Mutations in a minibinder against the amidase AmpD

The binder covered a surface of AmpD built mostly from loops, where hydrophobic and aromatic side chains lay beside a stretch carrying arginine and lysine. AmpD is a bacterial 1,6-anhydro-N-acetylmuramyl-L-alanine amidase, here from Pseudomonadota. All structures and outcomes described here were computed, and none was measured in an assay.

Target sequence: MSRFVVASLDAEGFWPLAKQIDSPNQDERPSGTLIDLVVVHSISLPPGVFGGPQVQQLFTNCLHPDEHPYFAQLAHLKVSAHFFINRNGAVTQFVSTYRRAWHAGVSCLKTVESSRERCNDFSIGIELEGTDSSTFSDLQYEAIASLAQVLHRAHPIAYWRAHSEIAPGRKTDPGPYFDWDRLLREAQIPGQMRP

Starting binder, 79 residues: QEEEESESEDSQSLQEMYQRLMRMLGNGGGDPNSEEVSELFQELLKEAKEQNDDWFLMDLAQQYHAFKEEQAERARQQQ

Folding the sequences together gives this model.
Amino acid sequence: MSRFVVASLDAEGFWPLAKQIDSPNQDERPSGTLIDLVVVHSISLPPGVFGGPQVQQLFTNCLHPDEHPYFAQLAHLKVSAHFFINRNGAVTQFVSTYRRAWHAGVSCLKTVESSRERCNDFSIGIELEGTDSSTFSDLQYEAIASLAQVLHRAHPIAYWRAHSEIAPGRKTDPGPYFDWDRLLREAQIPGQMRP
Amino acid sequence: QEEEESESEDSQSLQEMYQRLMRMLGNGGGDPNSEEVSELFQELLKEAKEQNDDWFLMDLAQQYHAFKEEQAERARQQQ
Repeated sequence: MSRFVVASLDAEGFWPLAKQIDSPNQDERPSGTLIDLVVVHSISLPPGVFGGPQVQQLFTNCLHPDEHPYFAQLAHLKVSAHFFINRNGAVTQFVSTYRRAWHAGVSCLKTVESSRERCNDFSIGIELEGTDSSTFSDLQYEAIASLAQVLHRAHPIAYWRAHSEIAPGRKTDPGPYFDWDRLLREAQIPGQMRP
Repeated sequence: QEEEESESEDSQSLQEMYQRLMRMLGNGGGDPNSEEVSELFQELLKEAKEQNDDWFLMDLAQQYHAFKEEQAERARQQQ
């Protein structure tokens, strides 16, 4: 079965091929907002450690502050993303694509023609399990490329950005080892969406 | 999340402190005093928490953890 026959988002903005875990860290997008930006992030909890439940726990307010000194700093945070893609390419969805996830922080999308603040309002956030200092897996590229095509069918996506590009000087993810050319090629995303 | 939409002057002050940290870490070429770097990290983490700047706080916490692990490794190499 090829990825081109992969089910679209349902009418409520959920992807049937993703594991569904509801995050309380979401709210309504401003009325009339076009969803036209995808932001790619990376995350690992603890830093550099893969495969645990901690990212899911963070996004559902269930992170255990006693398990790691780093977690004591984070356990009170109210953050989320729409999707998380682990090292094996497994996709978890936390928030409907029609609702606002809390992934972008203080942010701005700058294009030749405009400057738009508060990127959470009009974007979809995808977290890849990873670090700024390492490459991403082939299975992660397959998964995000499939997801990209699904998102383009459902929403008027016009821009793809790294978190570092909408929050320069504040955020660095997904880092220099995320292969944007590979994503654009495999997902058949027009290059002008990343000027 | 309404507070995120109302960017404040405190966010700009936090960014200035961060740029100072980056200069001390040798982004401009020097070896910083580890006690001074640790103190600045602590100040930044406190300010990020007080301003509810969640994603910046996460990045800072990760950088501080990495800095502490580097200091511990140096201490082990000194035996």

Each candidate was compared with the parent sequence, the best design up to that point. Mutations always refer to the binder.

Candidate 1. Y18→F/A61→V altered a helix 1 residue lying against target G169 and a helix 3 residue touching target Y70 and Q73. The pair was predicted to be advantageous and became the parent sequence. V61 additionally reached target L74, while F18 only grazed target G169 and R170. Valine probably filled the hydrophobic patch better, though neither mutation was tested alone.

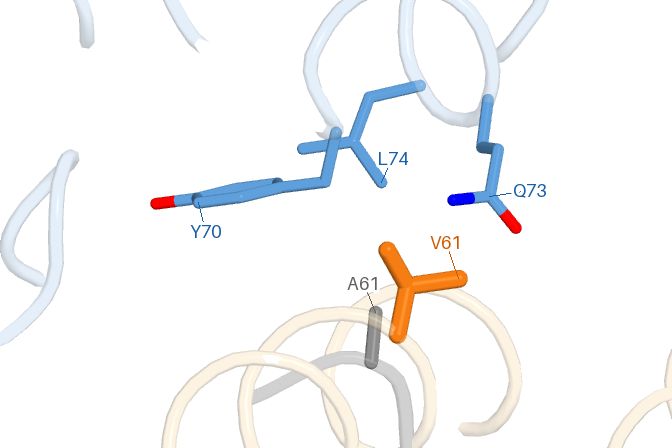
A61→V beside target Y70, Q73 and L74, with the old side chain gray, the new one orange and target residues blue. In every panel, a dashed line is a polar contact in that particular model; the discussion ignores those that don't recur across predictions.

Candidate 2. D53→H/D59→S replaced the aspartates that formed salt bridges with target R170, from a loop, and target K171, from helix 3. The result was a large predicted loss. The model could not place the binder reliably, plausibly because these basic target residues had lost their acidic partners.

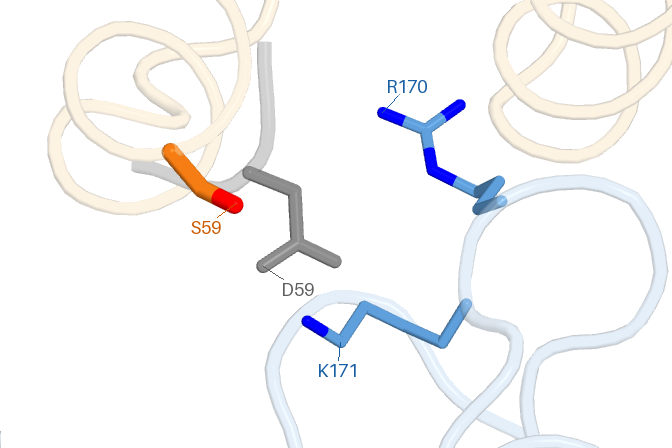
D59→S near target R170 and K171, with the variant laid onto the earlier design's pose.

Candidate 3. S11→A/L14→R changed helix 1 residues that only brushed target R170. By the model, this candidate was far less likely to bind. Its position on the target was uncertain; an arginine placed near R170 may have been repelled.

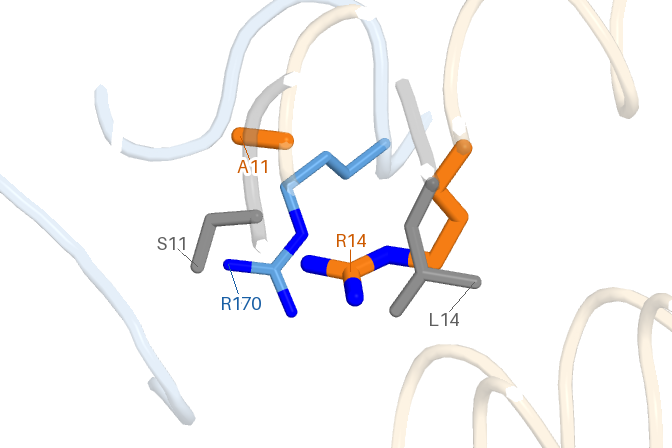
L14→R and S11→A near target R170.

Candidate 4. In Q15→Y/M58→I, the helix 1 glutamine had rested on target R170, and the helix 3 methionine on target I43, L58, L74 and L77. The candidate was predicted to bind more weakly. Y15 lay against target G169, while I58 reached target V79 but lost I43 and L58. A shorter, branched side chain may not have extended far enough into this hydrophobic pocket.

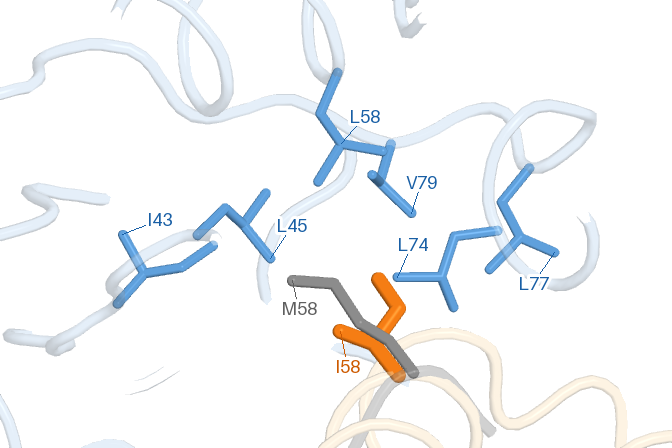
M58→I among target I43, L45, L58, L74, L77 and V79.

Candidate 5. D54→F/H65→W changed helix 3, where D54 touched target L77 and H65 met target P69 and Y70. The mutations were predicted to be severely damaging. No dependable arrangement of the complex emerged, so crowding by the larger rings remained only a guess.

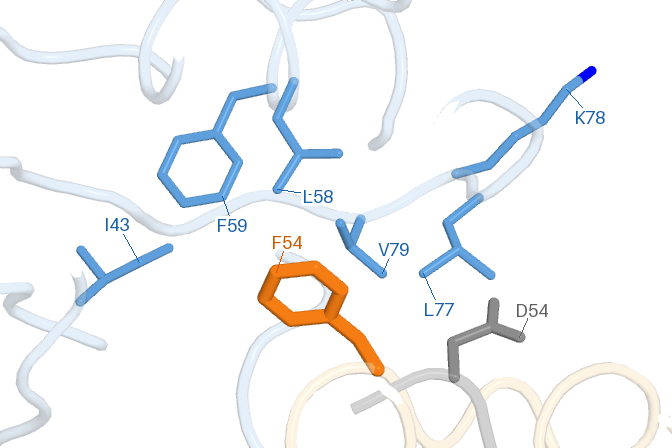
D54→F with target L77, K78, V79 and nearby residues.

Candidate 6. Q51→G/F56→Y involved a helix 2 residue that skimmed target R170 and a helix 3 ring that leaned on it. Predicted binding was much weaker. With the binder's placement unresolved, the cause was unclear: glycine may have loosened the helix, or the added hydroxyl may have fitted poorly.

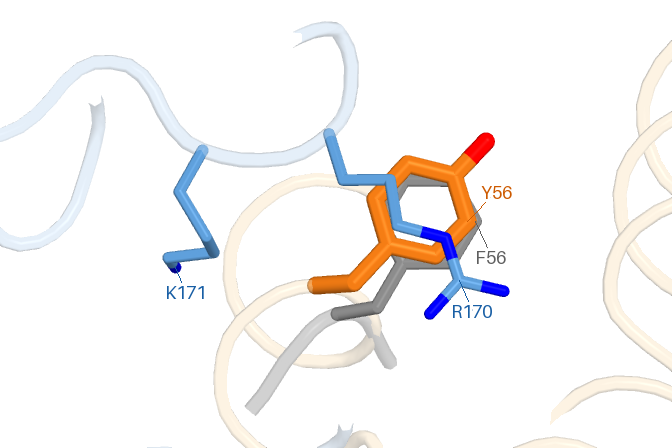
F56→Y beside target R170 and K171.

Candidate 7. L14→T/Q19→M altered helix 1, where L14 grazed target R170 and Q19 had no lasting target contact. This gave a predicted gain and became the parent sequence. Neither new side chain made substantial contact, but binder F18 now settled against target G169 and T172, and binder D53 hydrogen-bonded to the backbone of target V106. The benefit seemed indirect, perhaps a better seating of helix 1.

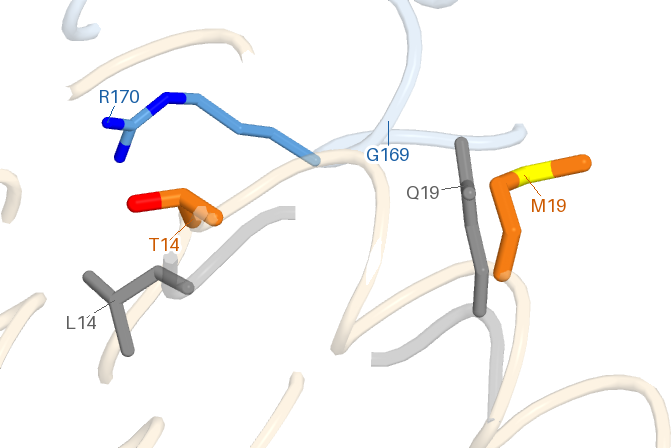
L14→T and Q19→M near target G169 and R170.

Candidate 8. Q51→P/D54→G removed side chains that by now hydrogen-bonded to target R170 and the backbone of target K78, respectively; D54 also touched target L77. The model rated this candidate much less likely to bind and found no convincing placement. Besides removing those bonds, proline and glycine could both have destabilized their helices.

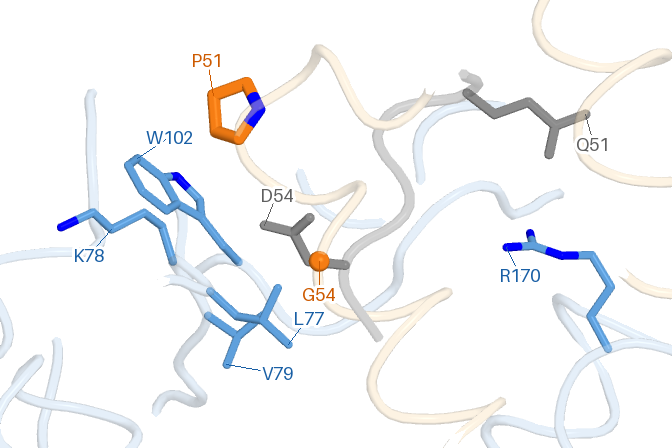
D54→G and Q51→P with target L77, K78, V79, W102 and R170.

Candidate 9. W55→V/Q63→R changed helix 3. The tryptophan had contacted target I43, F59, V79, H103 and H163 and hydrogen-bonded to the backbone of target W102 and H103, while Q63 had no persistent partner. The candidate was predicted to bind more tightly and became the parent sequence. V55 sat against target V79, H103 and G105. R63 hydrogen-bonded to target T172, and binder Q62 to target Y70. A smaller residue at 55 may have let the helix settle, or the arginine may have supplied the gain.

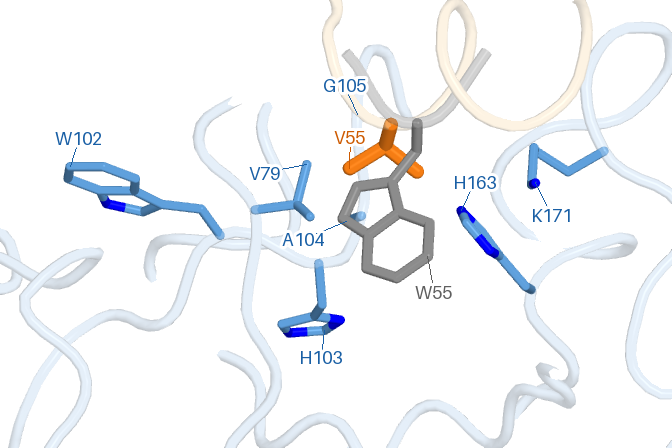
W55→V among target V79, W102, H103, G105, H163 and K171.

Candidate 10. E2→Y/E4→P replaced glutamates in the N-terminal loop, neither in regular contact with the target. Predicted binding was essentially unchanged, and the parent sequence stayed. Y2 rested on target W102 and P4 brushed target R118, but these peripheral contacts apparently added little.

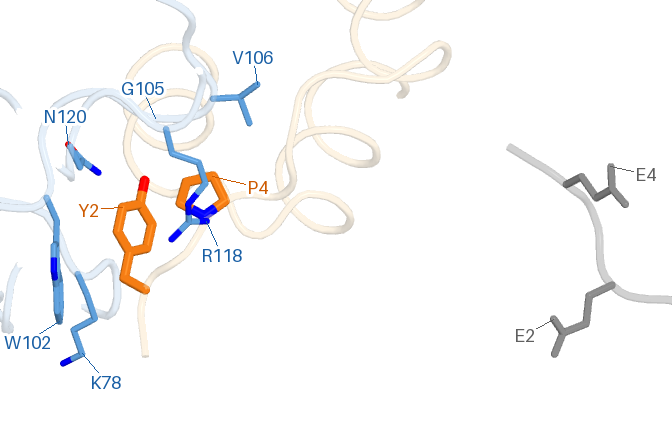
E2→Y and E4→P near target W102 and R118, with the old binder laid onto the new pose.

Candidate 11. E2→Y/E3→N also changed terminal residues that lacked stable target contacts. The pair was predicted to be tolerated, without displacing the parent sequence. Neither new residue engaged the target, which suggested that the earlier Y2 contact was incidental.

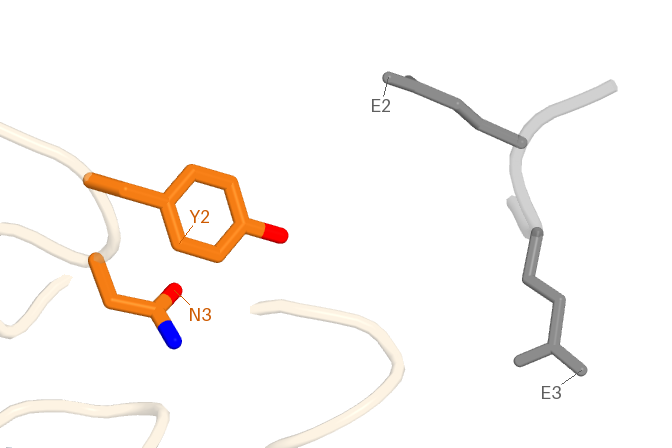
E2→Y and E3→N, with the old binder laid onto the new pose and no target residue close enough to draw.

Candidate 12. E2→Y/V61→F combined the same terminal mutation with replacement of the valine touching target Y70, Q73 and L74. The prediction hardly moved, so the parent sequence was kept. Y2 stayed free; F61 retained target Q73 and L74 but lost Y70, as did the hydrogen bond from binder Q62. The site evidently had room for a ring without rewarding it.

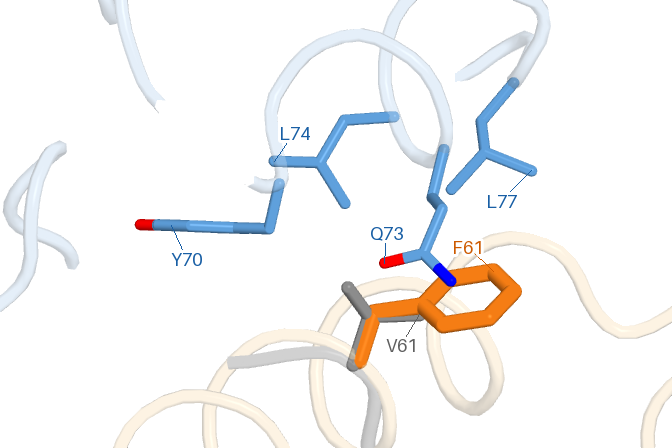
V61→F beside target Y70, Q73, L74 and L77.

Candidate 13. V61→L/R63→L replaced that valine and the arginine hydrogen-bonded to target T172. A large predicted loss followed. L61 kept target Q73 and L74, the bond from binder Q62 to target Y70 disappeared, and L63 found no partner. Because similar changes had been tolerated with F61, losing R63 was the likelier cause.

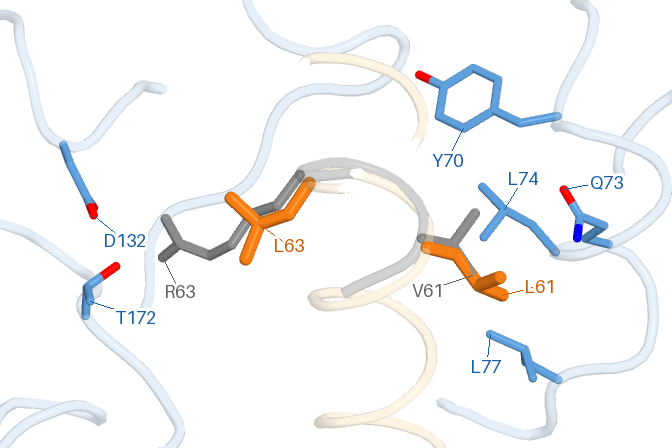
V61→L and R63→L with target Y70, Q73, L74, D132 and T172.

Candidate 14. F18→L/Q51→M exchanged the ring lying across target G169, R170 and T172 and the glutamine hydrogen-bonded to R170. The candidate was predicted to bind far more weakly. L18 touched only R170, and M51 met target V106. Binder D53 lost its salt bridge to target R170, and binder Q62 its bond to target Y70. The polar network around R170 appeared to have come apart.

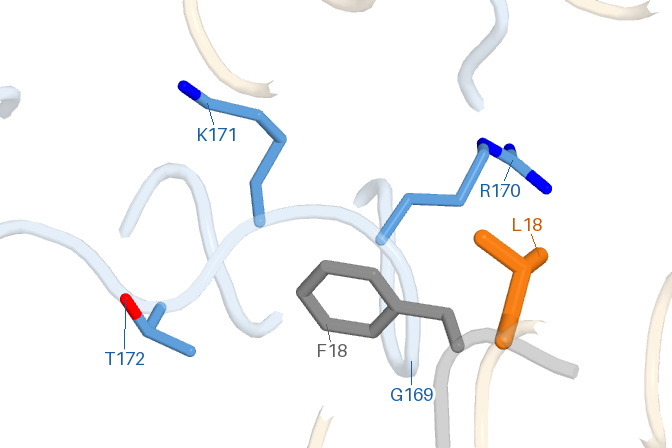
F18→L beside target G169, R170, K171 and T172.

Candidate 15. F18→R/V55→A replaced the same ring and the valine seated against target V79, H103 and G105. This was predicted to be highly damaging. The complex had no well-defined geometry. Arginine may have been repelled by the basic target loop, and alanine may have left a cavity.

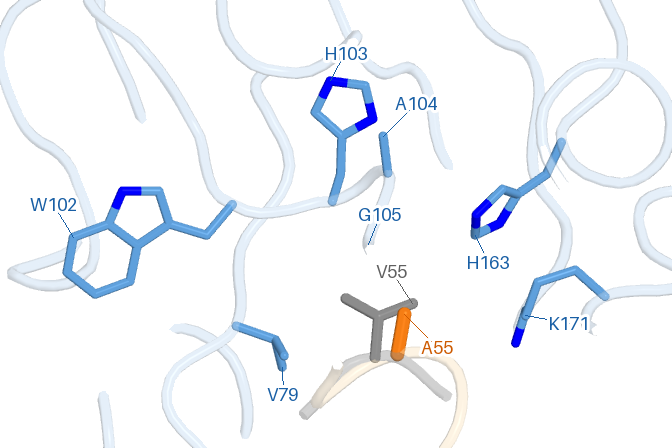
V55→A among target V79, H103, G105 and neighboring residues.

Candidate 16. F18→K/R63→K put lysines in place of the ring on target G169, R170 and T172 and the arginine bonded to T172. Binding became far less likely, by the model. The binder shifted, with K18 hydrogen-bonding to the backbone of target R170 and K63 only skimming T172. Lysine apparently reproduced neither the flat ring nor arginine's hydrogen bonding.

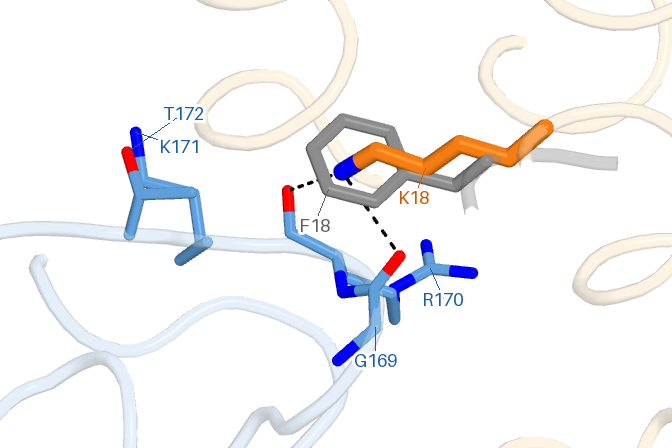
F18→K beside target G169, R170, K171 and T172.

Candidate 17. F18→W/L57→K changed the same phenylalanine and the helix 3 leucine resting on target L77. The predicted loss was large. Both new residues kept their predecessors' partners, so the contacts did not explain it. Extra bulk at 18 or a charge beside target L77 could have been responsible.

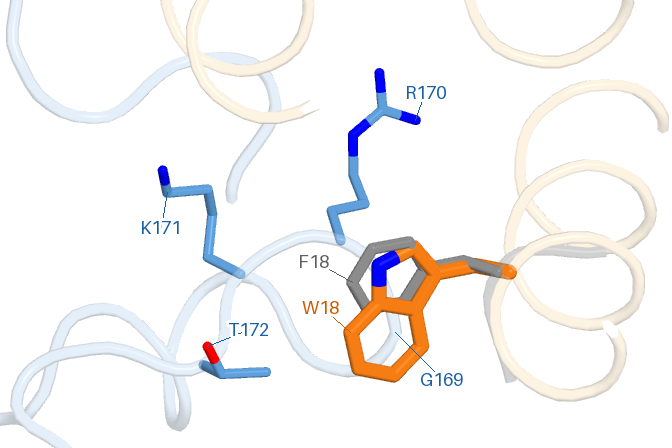
F18→W beside target G169, R170, K171 and T172.

Candidate 9 was the best design overall, carrying L14→T/Y18→F/Q19→M/W55→V/A61→V/Q63→R. It was predicted to bind far more tightly than the starting binder, with a confidently modelled interface.

Final sequence: QEEEESESEDSQSTQEMFMRLMRMLGNGGGDPNSEEVSELFQELLKEAKEQNDDVFLMDLVQRYHAFKEEQAERARQQQ

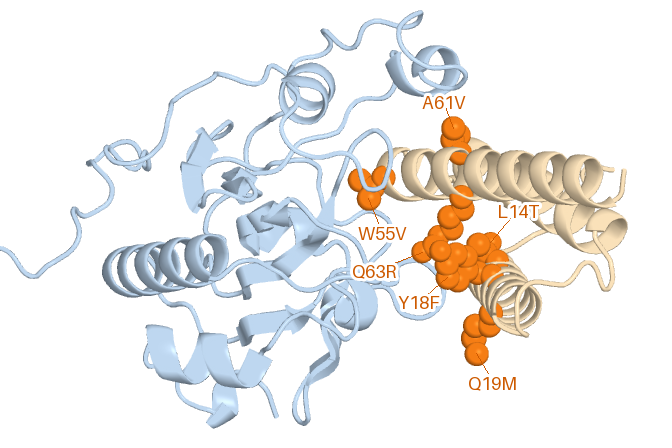
The final complex, with the target pale blue, the binder pale orange and side chains that differ from the start shown as orange spheres.

The predictions favored a binder whose helix 3 laid hydrophobic side chains of moderate size along the target: V55 against V79 and H103, L57 against L77, M58 against L58, L74 and L77, and V61 against Y70, Q73 and L74. Position 61 also accepted phenylalanine. Along that helix, binder D54 bonded to the backbone of target K78, and binder Q62 and H65 met target Y70.

On the target loop from G169 to T172, the predictions favored phenylalanine at binder positions 18 and 56, aspartates at 53 and 59 to pair with R170 and K171, and hydrogen bonds from binder Q51 to R170 and binder R63 to T172. Since mutations came in pairs, these individual preferences remained inferences. Predicted losses accompanied removing those polar partners, placing positive charge at 14, 18 or 57, introducing glycine or proline at 51 and 54, and replacing F18 even with leucine or tryptophan. Changes at the N-terminus offered no predicted benefit.